# A minibinder against UPF0311 protein GCM10011487_39490

The target is UPF0311 protein GCM10011487_39490, from Pseudomonadota, and the sequence shown may be a single domain of it.

Target sequence: MPTRRELMGAAALLAVQGDALAATAPAGEVRTRFAFEAHVTVDAPHVIGPSAHGLRRIVPIRGGEVTGPLLQGKVVPGGADWQFVRPDGVLQIEAKYTLQATDGALIMVTNRGLRHGPPDVIDRLARGEAVDPSLYYFRTSAEFEAPLDSKHAWLNRALFIGVAQRTAAAAIIKFHELL

Starting binder: SASRRLRREAAEIVRIFEERYASLSASSDSRREARKQVALNMFNGAVLLFYRQARRTGRVDNSNFRALNRAAADVADDVDRGFERLVAILRRVR

This is the structural model for those sequences.
């Protein structure tokens, strides 16, 4: 467990930011803040092929980096994204993997989402071309699990929206905390 | 027809990736990781191609996906052999 001083420091920061939470969470209003970006490097998919849900593939995660104001660290190798391409062309993702914060704490990620766009744009992405992310839809919802005795424990009580893009070898996700 | 469309699309993938691969093959062995990435992107394009063909025809031919998976495994071990196998798979579609 973090010391009382560490808990008071985190709580004091949240309390000092309490007017931001109160100002950003009126009844019925949705507010977000940018928290951190994950640069997730991937390997070639394991392709099962057409299955009950569509084209099933599993994309292994090799590692990566986490940067941003609220979390910094790296992506631990060994997770994966369990994907399928639906008959209507929508890619449905479910990634599970581990982050390691710079203080050594391990944090589990569950990130679910959708990617779709015009077929010619999706073909360019599949071929590893650089594509302007405004030309396609790639959005996620994410949850994080952090050790309760860490300064990252606030992650256990928050939901996140991801704004994502795909490069030749990586997915880049900007995570925004839903306030 | 579905066969003509498949052959045309496969040929386009081969043309694109042979050009990209050739631009890297003239370089030193230090470019091996770049060649792996090109081969893996070709693999990804081929997987989507065969999935779309399966949807167009209503028929699933798992031999193509098995061949692609074997070629991807070769890319990890011997990138040039893996790339040549990907090209061969796409060139023999009918």
């Amino acid at each position: 467990m973090p010391t009382r001083r560490e808990l008071m420091g985190a709580a004091a920061l949240l309390a000092v930011q309490g007017d931001a939470l109160a100002a950003t969470a009126p009844a019925g209003e949705v507010r977000t803040r940018f928290a951190f970006e994950a640069h997730v490097t991937v390997d070639a998919p394991h392709v099962i092929g057409p299955s009950a849900h569509g084209l099933r593939r599993i994309v292994p995660i090799r590692g990566g980096e986490v940067t941003g104001p609220l979390l910094q660290g790296k992506v631990v190798p060994g997770g994966a994204d369990w994907q399928f391409v639906r008959p209507d062309g929508v890619l449905q993702i479910e990634a599970k993997y581990t982050l390691q914060a710079t203080d050594g704490a391990l944090i589990m990620v569950t990130n679910r989402g959708l990617r779709h766009g015009p077929p010619d744009v999706i073909d360019r992405l599949a071929r590893g071309e650089a594509v302007d992310p405004s030309l396609y839809y790639f959005r996620t919802s994410a949850e994080f699990e952090a050790p309760l005795d860490s300064k990252h424990a606030w992650l256990n009580r928050a939901l996140f929206i991801g704004v994502a893009q795909r490069t030749a070898a990586a997915a880049i996700i900007k995570f925004h905390e839903l306030l | 027809s579905a066969s003509r469309r498949l052959r045309r699309e496969a040929a386009e993938i081969v043309r694109i990736f042979e050009e990209r691969y050739a631009s890297l093959s003239a370089s030193s062995d230090s470019r091996r990781e770049a060649r792996k990435q090109v081969a893996l992107n070709m693999f990804n394009g081929a997987v989507l191609l065969f999935y779309r063909q399966a949807r167009r025809t209503g028929r699933v031919d798992n031999s193509n996906f098995r061949a692609l998976n074997r070629a991807a495994a070769d890319v990890a071990d011997d990138v040039d052999r893996g790339f040549e196998r990907l090209v061969a798979i796409l060139r023999r579609v009918r």

Every structure here is a model, and every effect on binding is predicted from the modelled interface rather than measured.

## Along the binder's second helix

The first variant is L40I, and computed binding goes up. Binder Leu40 rests against Ala44 in a target loop, and isoleucine keeps that contact. The two side chains are isomers, so what differs is shape: isoleucine branches closer to the backbone. Next door, binder Asn41 gains a hydrogen bond to the backbone of target Ala168, which suggests the helix seats a little differently. Ile40 is carried forward.

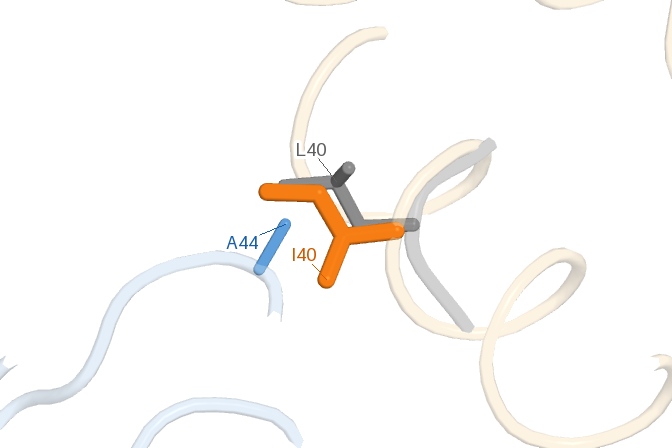
L40I beside target Ala44, with the old side chain in gray, the new one in orange and target residues in blue. Dashes in these pictures mark polar contacts in a single prediction; the description keeps to bonds found in a majority of the models.

With R55L, computed binding rises above that of the best design so far. Binder Arg55 lies against target Pro87 and hydrogen-bonds to its backbone. Leucine gives up the bond but stays on the proline, and binder Tyr51 picks up contact with target Arg86. A proline ring is largely nonpolar, so leucine is a natural partner, and removing a positive charge from the neighborhood of Arg86 may also help. Leu55 is kept.

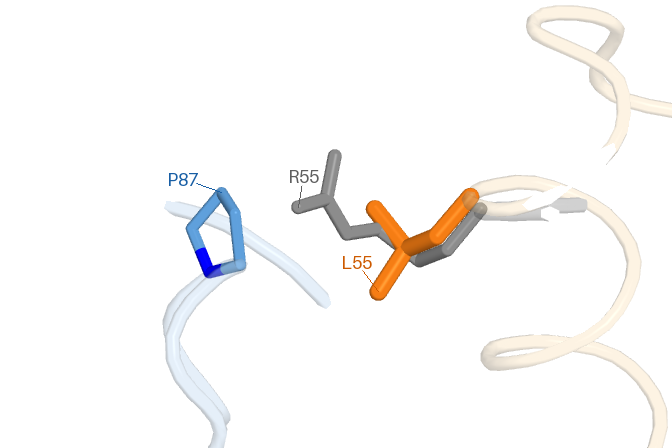
R55L and target Pro87.

Y51D+L55F sends computed binding sharply down. In the best design so far, binder Tyr51 touches target Pro50, Leu55, Val85 and Arg86 and hydrogen-bonds to the Val85 backbone, while the binder's own Leu55 covers target Pro87. The variant has no reliable modelled placement on the target, so there are no new contacts to read. A charge on that largely nonpolar patch could be responsible, as could a bulky ring at Pro87, and this pair cannot separate them. Neither change is kept.

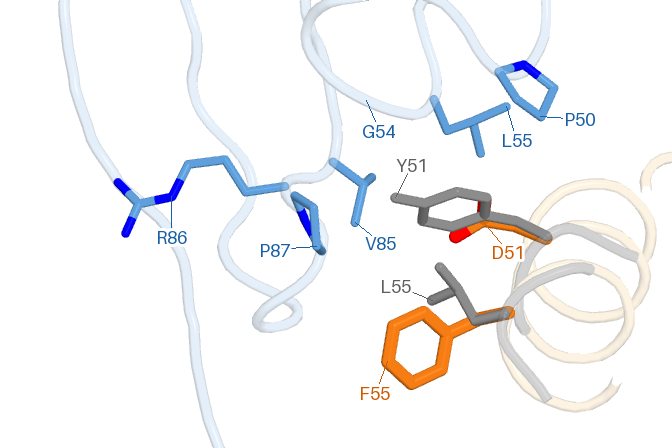
Y51D+L55F with target Pro50, Leu55, Val85, Arg86 and Pro87.

For R52V, computed binding falls a long way. Binder Arg52 forms a salt bridge with Asp123 on a target helix, and valine has neither the charge nor the reach to replace it. The model cannot settle on how this variant sits, so the lost bridge is a likely cause rather than something we can see. Arg52 stays.

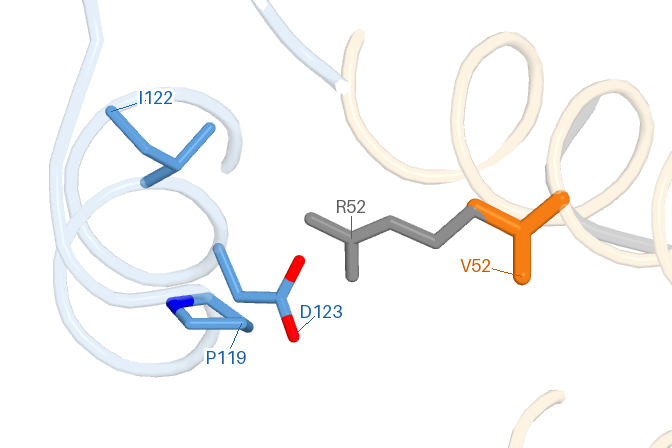
R52V near target Pro119, Ile122 and Asp123.

## The patches around target Arg127 and Val85

Computed binding drops steeply with R20Y. Arg20, on the binder's first helix, hydrogen-bonds to the backbone of target Arg127 and forms a salt bridge with Glu129, at the price of sitting near Arg127's positive charge. Tyrosine makes no consistent contact with the target, and binder Asn41 loses its bond to target Ala168 as well. Arginine's polar interactions seem to be worth more than the repulsion costs, and the change is dropped.

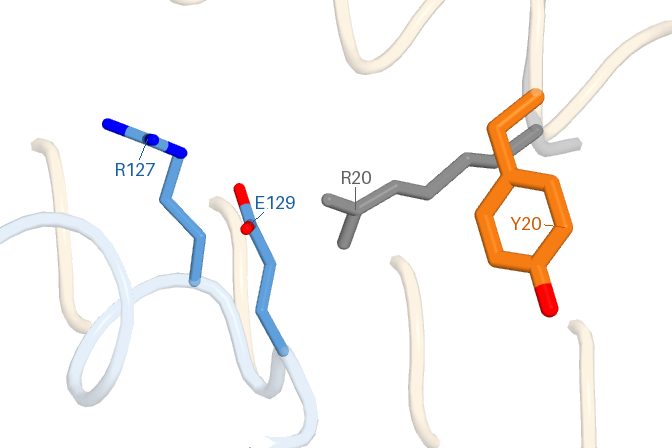
R20Y with target Arg127 and Glu129.

Y51D on its own takes computed binding far down. Of the tyrosine's partners on the target, aspartate retains only Leu55, losing Pro50, Val85, Arg86 and the backbone hydrogen bond. Elsewhere, binder Leu48 meets target Asp123, and binder Asn44 leaves target Pro45. A short, charged side chain probably cannot cover this surface, and it is costly to strip of water. This change is therefore enough for a large loss without L55F, whose own effect remains unknown. The binder keeps Tyr51.

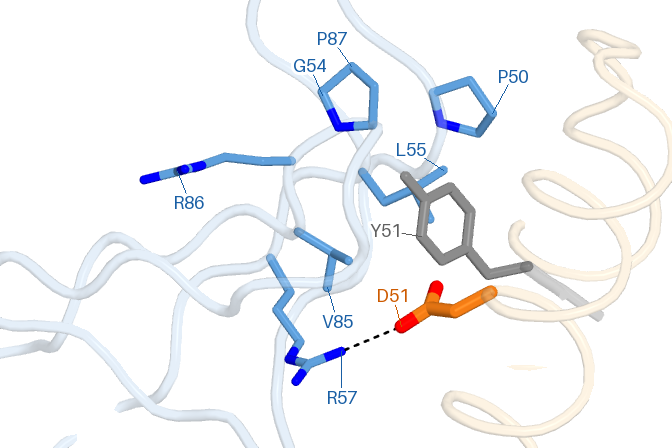
Y51D among target Pro50, Gly54, Leu55, Arg57, Val85, Arg86 and Pro87.

The pair F17A+R20V lowers computed binding greatly. Binder Phe17 lies against target Arg127, and binder Arg20 engages that residue's backbone and Glu129. Neither small replacement keeps a stable hold on the target. Binder Asn41 also switches its hydrogen bond from the backbone of target Ala168 to that of Arg127. The loss agrees with the R20Y result, but we cannot say how much comes from removing the phenyl ring. Both changes are discarded.

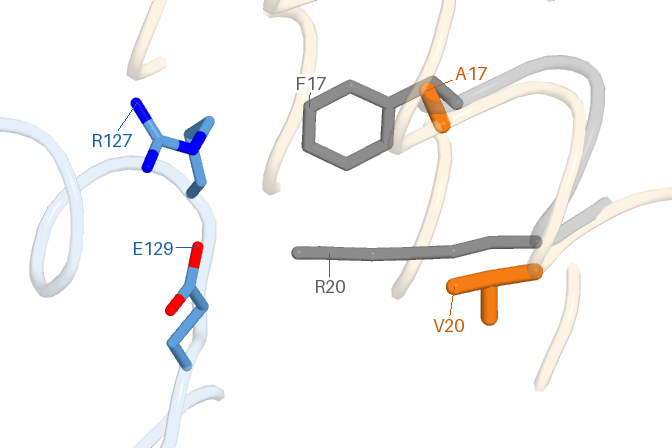
F17A+R20V facing target Arg127 and Glu129.

## The third helix and the target's Val47–Pro50 strand

F65N brings a large fall in computed binding. Phe65, on the binder's third helix, sits against target Pro50, the sort of pairing between an aromatic ring and a proline that is common in proteins. Asparagine is smaller and polar, and the variant yields no trustworthy arrangement of the complex. Losing that nonpolar cover is a plausible explanation, though the ring may also support the binder's own fold. Phe65 is retained.

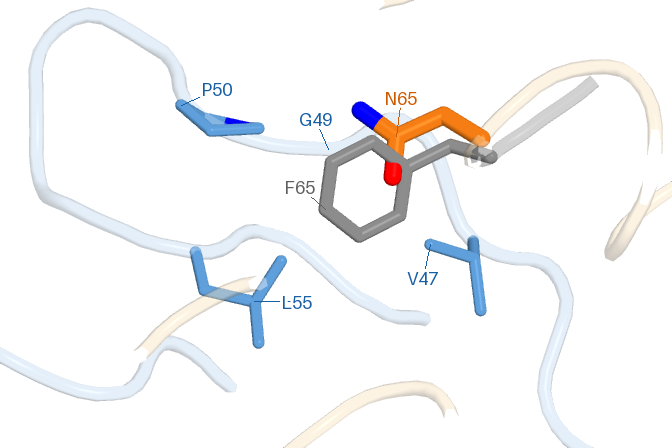
F65N with target Val47, Gly49, Pro50 and Leu55.

Under N69T, computed binding goes down by a wide margin. Binder Asn69 hydrogen-bonds to the backbone of target Val47, whereas threonine only grazes that residue. Threonine can donate a hydrogen bond too, but its hydroxyl sits closer to the helix than asparagine's amide does. Reach and geometry appear to matter here, beyond simple polarity, and Asn69 stays.

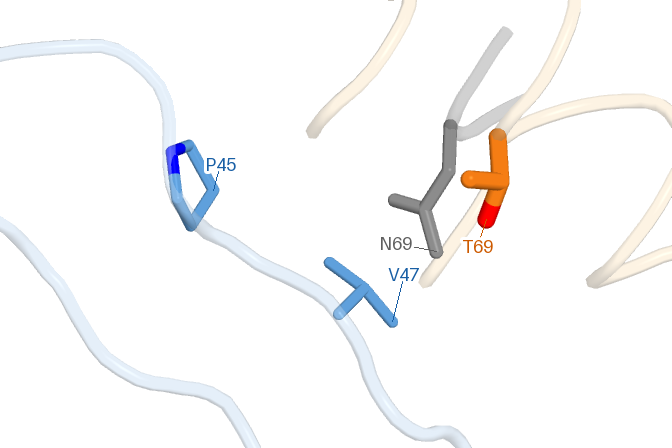
N69T beside target Pro45 and Val47.

## The middle of the second helix and its neighbors

When I16L+G45E is introduced, computed binding declines steeply. At binder position 16, leucine touches target Arg127 just as isoleucine does. Binder Gly45 only brushes target Ala126, while glutamate reaches Arg127 and forms a salt bridge, but also comes close to the negative Asp123. Binder Asn41 again trades its bond to target Ala168 for one to the Arg127 backbone. Repulsion or crowding may outweigh the new bridge, although a cost from I16L cannot be excluded. Neither is carried forward.

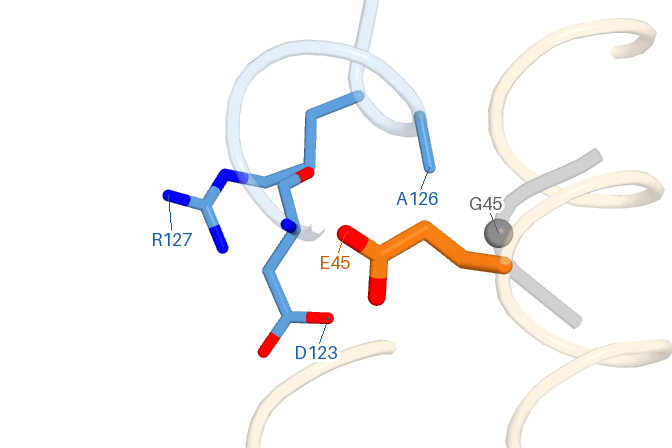
The G45E change of this pair, with target Asp123, Ala126 and Arg127.

V47A cuts computed binding heavily. The binder's Val47 nestles against the target's Val47 and Leu55, and alanine keeps only a faint touch on Leu55. The surroundings shift: binder Lys36 gains a salt bridge with target Asp43 while nearing Arg62, and binder Phe65 reaches target Val47. Binder Gln37 loses its bond to target Ala168, and binder Asn44 comes off target Pro45. The simplest reading is that alanine leaves a hydrophobic spot underfilled, so valine remains.

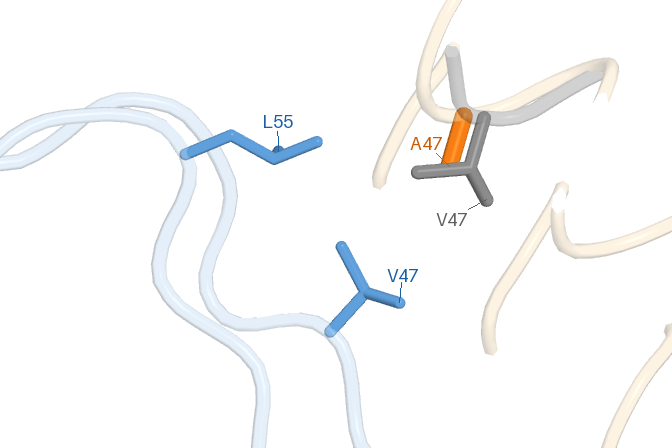
Binder V47A against target Val47 and Leu55.

With N44Q, computed binding goes down, though less severely. Binder Asn44 touches target Pro45, and so does glutamine, so the contacts do not explain the loss. The longer, more flexible amide finds no additional partner and is not kept.

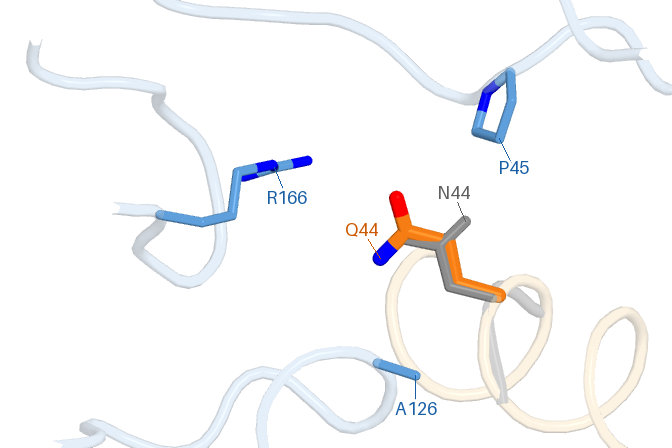
N44Q near target Pro45, Ala126 and Arg166.

Computed binding goes up for F43I. Binder Phe43 spans target Pro45 and Val47, while the smaller isoleucine touches only Pro45. Binder Ile40 now reaches target Asp43, and binder Lys36 forms a salt bridge with that aspartate, though it also approaches the like-charged Arg62. Binder Gln37 loses its bond to target Ala168, and binder Asn44 its contact with Pro45. Several of these shifts also accompany V47A, so they cannot by themselves account for the gain. Perhaps isoleucine simply fits better than the ring. Ile43 joins Ile40 and Leu55 in the best design so far.

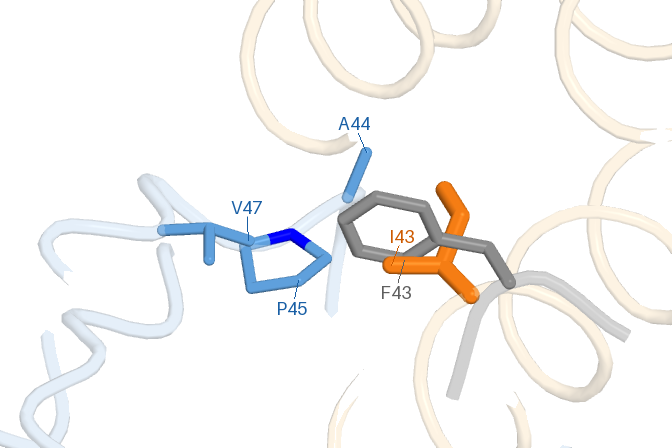
F43I with target Ala44, Pro45 and Val47.

N44F leaves computed binding about level. In the best design so far, binder Asn44 now leans on target Ala126, and phenylalanine instead lies across Pro45, Arg57 and Val59. Meanwhile, binder Arg20 loses its salt bridge with target Glu129, and binder Asn41 loses contact with Arg127. The ring's extra coverage seems to be offset on the other side of the interface, and the variant is not adopted.

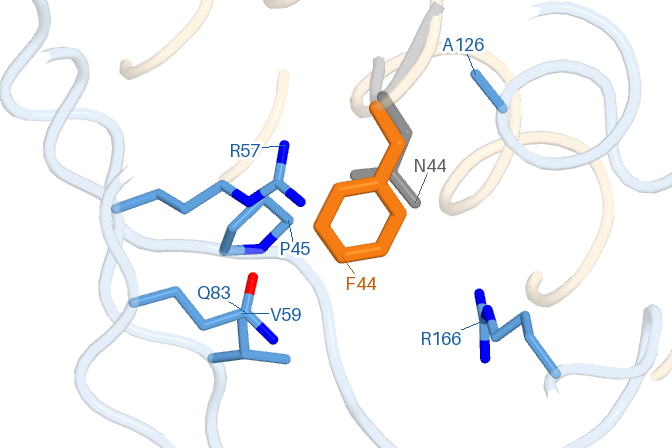
N44F among target Pro45, Arg57, Val59, Gln83, Ala126 and Arg166.

N44F+G45S raises computed binding. Binder Phe44 again covers target Pro45, Arg57 and Val59, but now also holds the Ala126 contact that asparagine makes. Binder Ser45 lightly touches target Ala126 and Arg127, where glycine just skims Ala126. This time the Arg20 salt bridge and the Asn41 contact with Arg127 survive. Since N44F alone makes little difference, adding serine is what tips the balance, perhaps by steadying the helix, as it is less flexible than glycine. G45S is never tested alone, so it may depend on the phenylalanine. Both changes are kept.

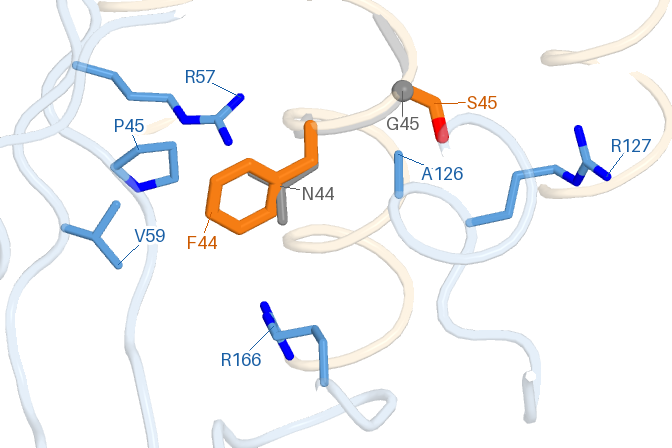
N44F+G45S with target Pro45, Arg57, Val59, Ala126, Arg127 and Arg166.

## The assembled interface

The best design overall carries L40I+F43I+N44F+G45S+R55L. Its computed binding is far above that of the starting binder, and its interface is modelled with confidence.

Final binder: SASRRLRREAAEIVRIFEERYASLSASSDSRREARKQVAINMIFSAVLLFYRQALRTGRVDNSNFRALNRAAADVADDVDRGFERLVAILRRVR

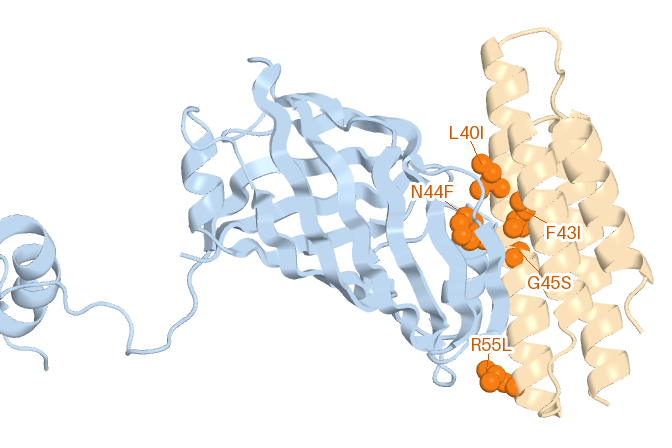
The whole final complex, with the target in pale blue, the binder in pale orange and the side chains that differ from the start as orange spheres.

## What this target wants from a binder

The predictions favor nonpolar cover along the target's Ala44–Pro50 stretch and over Leu55, Val85 and Pro87. On the binder, that means isoleucine at 40 and 43, valine rather than alanine at 47, leucine at 55 and phenylalanine at 65. Tyrosine suits position 51, where it supplies both a broad surface and a hydrogen bond to the target's backbone. Phenylalanine at 44 is favored when paired with serine at 45.

Around this patch, the predictions favor polar side chains with the right reach: binder Arg20 for target Glu129 and the Arg127 backbone, Arg52 for Asp123, and Asn69 for the Val47 backbone. Binder Ile16 and Phe17 also lie against target Arg127, though neither is tested alone.

The changes to avoid, by these predictions, are replacing either of those arginines with an uncharged residue, shortening the hydrogen-bond donor at 69, and putting small or polar side chains where binder Val47, Tyr51 and Phe65 sit. Glutamine at 44 is also disfavored, and glutamate at 45, close to target Asp123, is suspect despite the salt bridge it makes.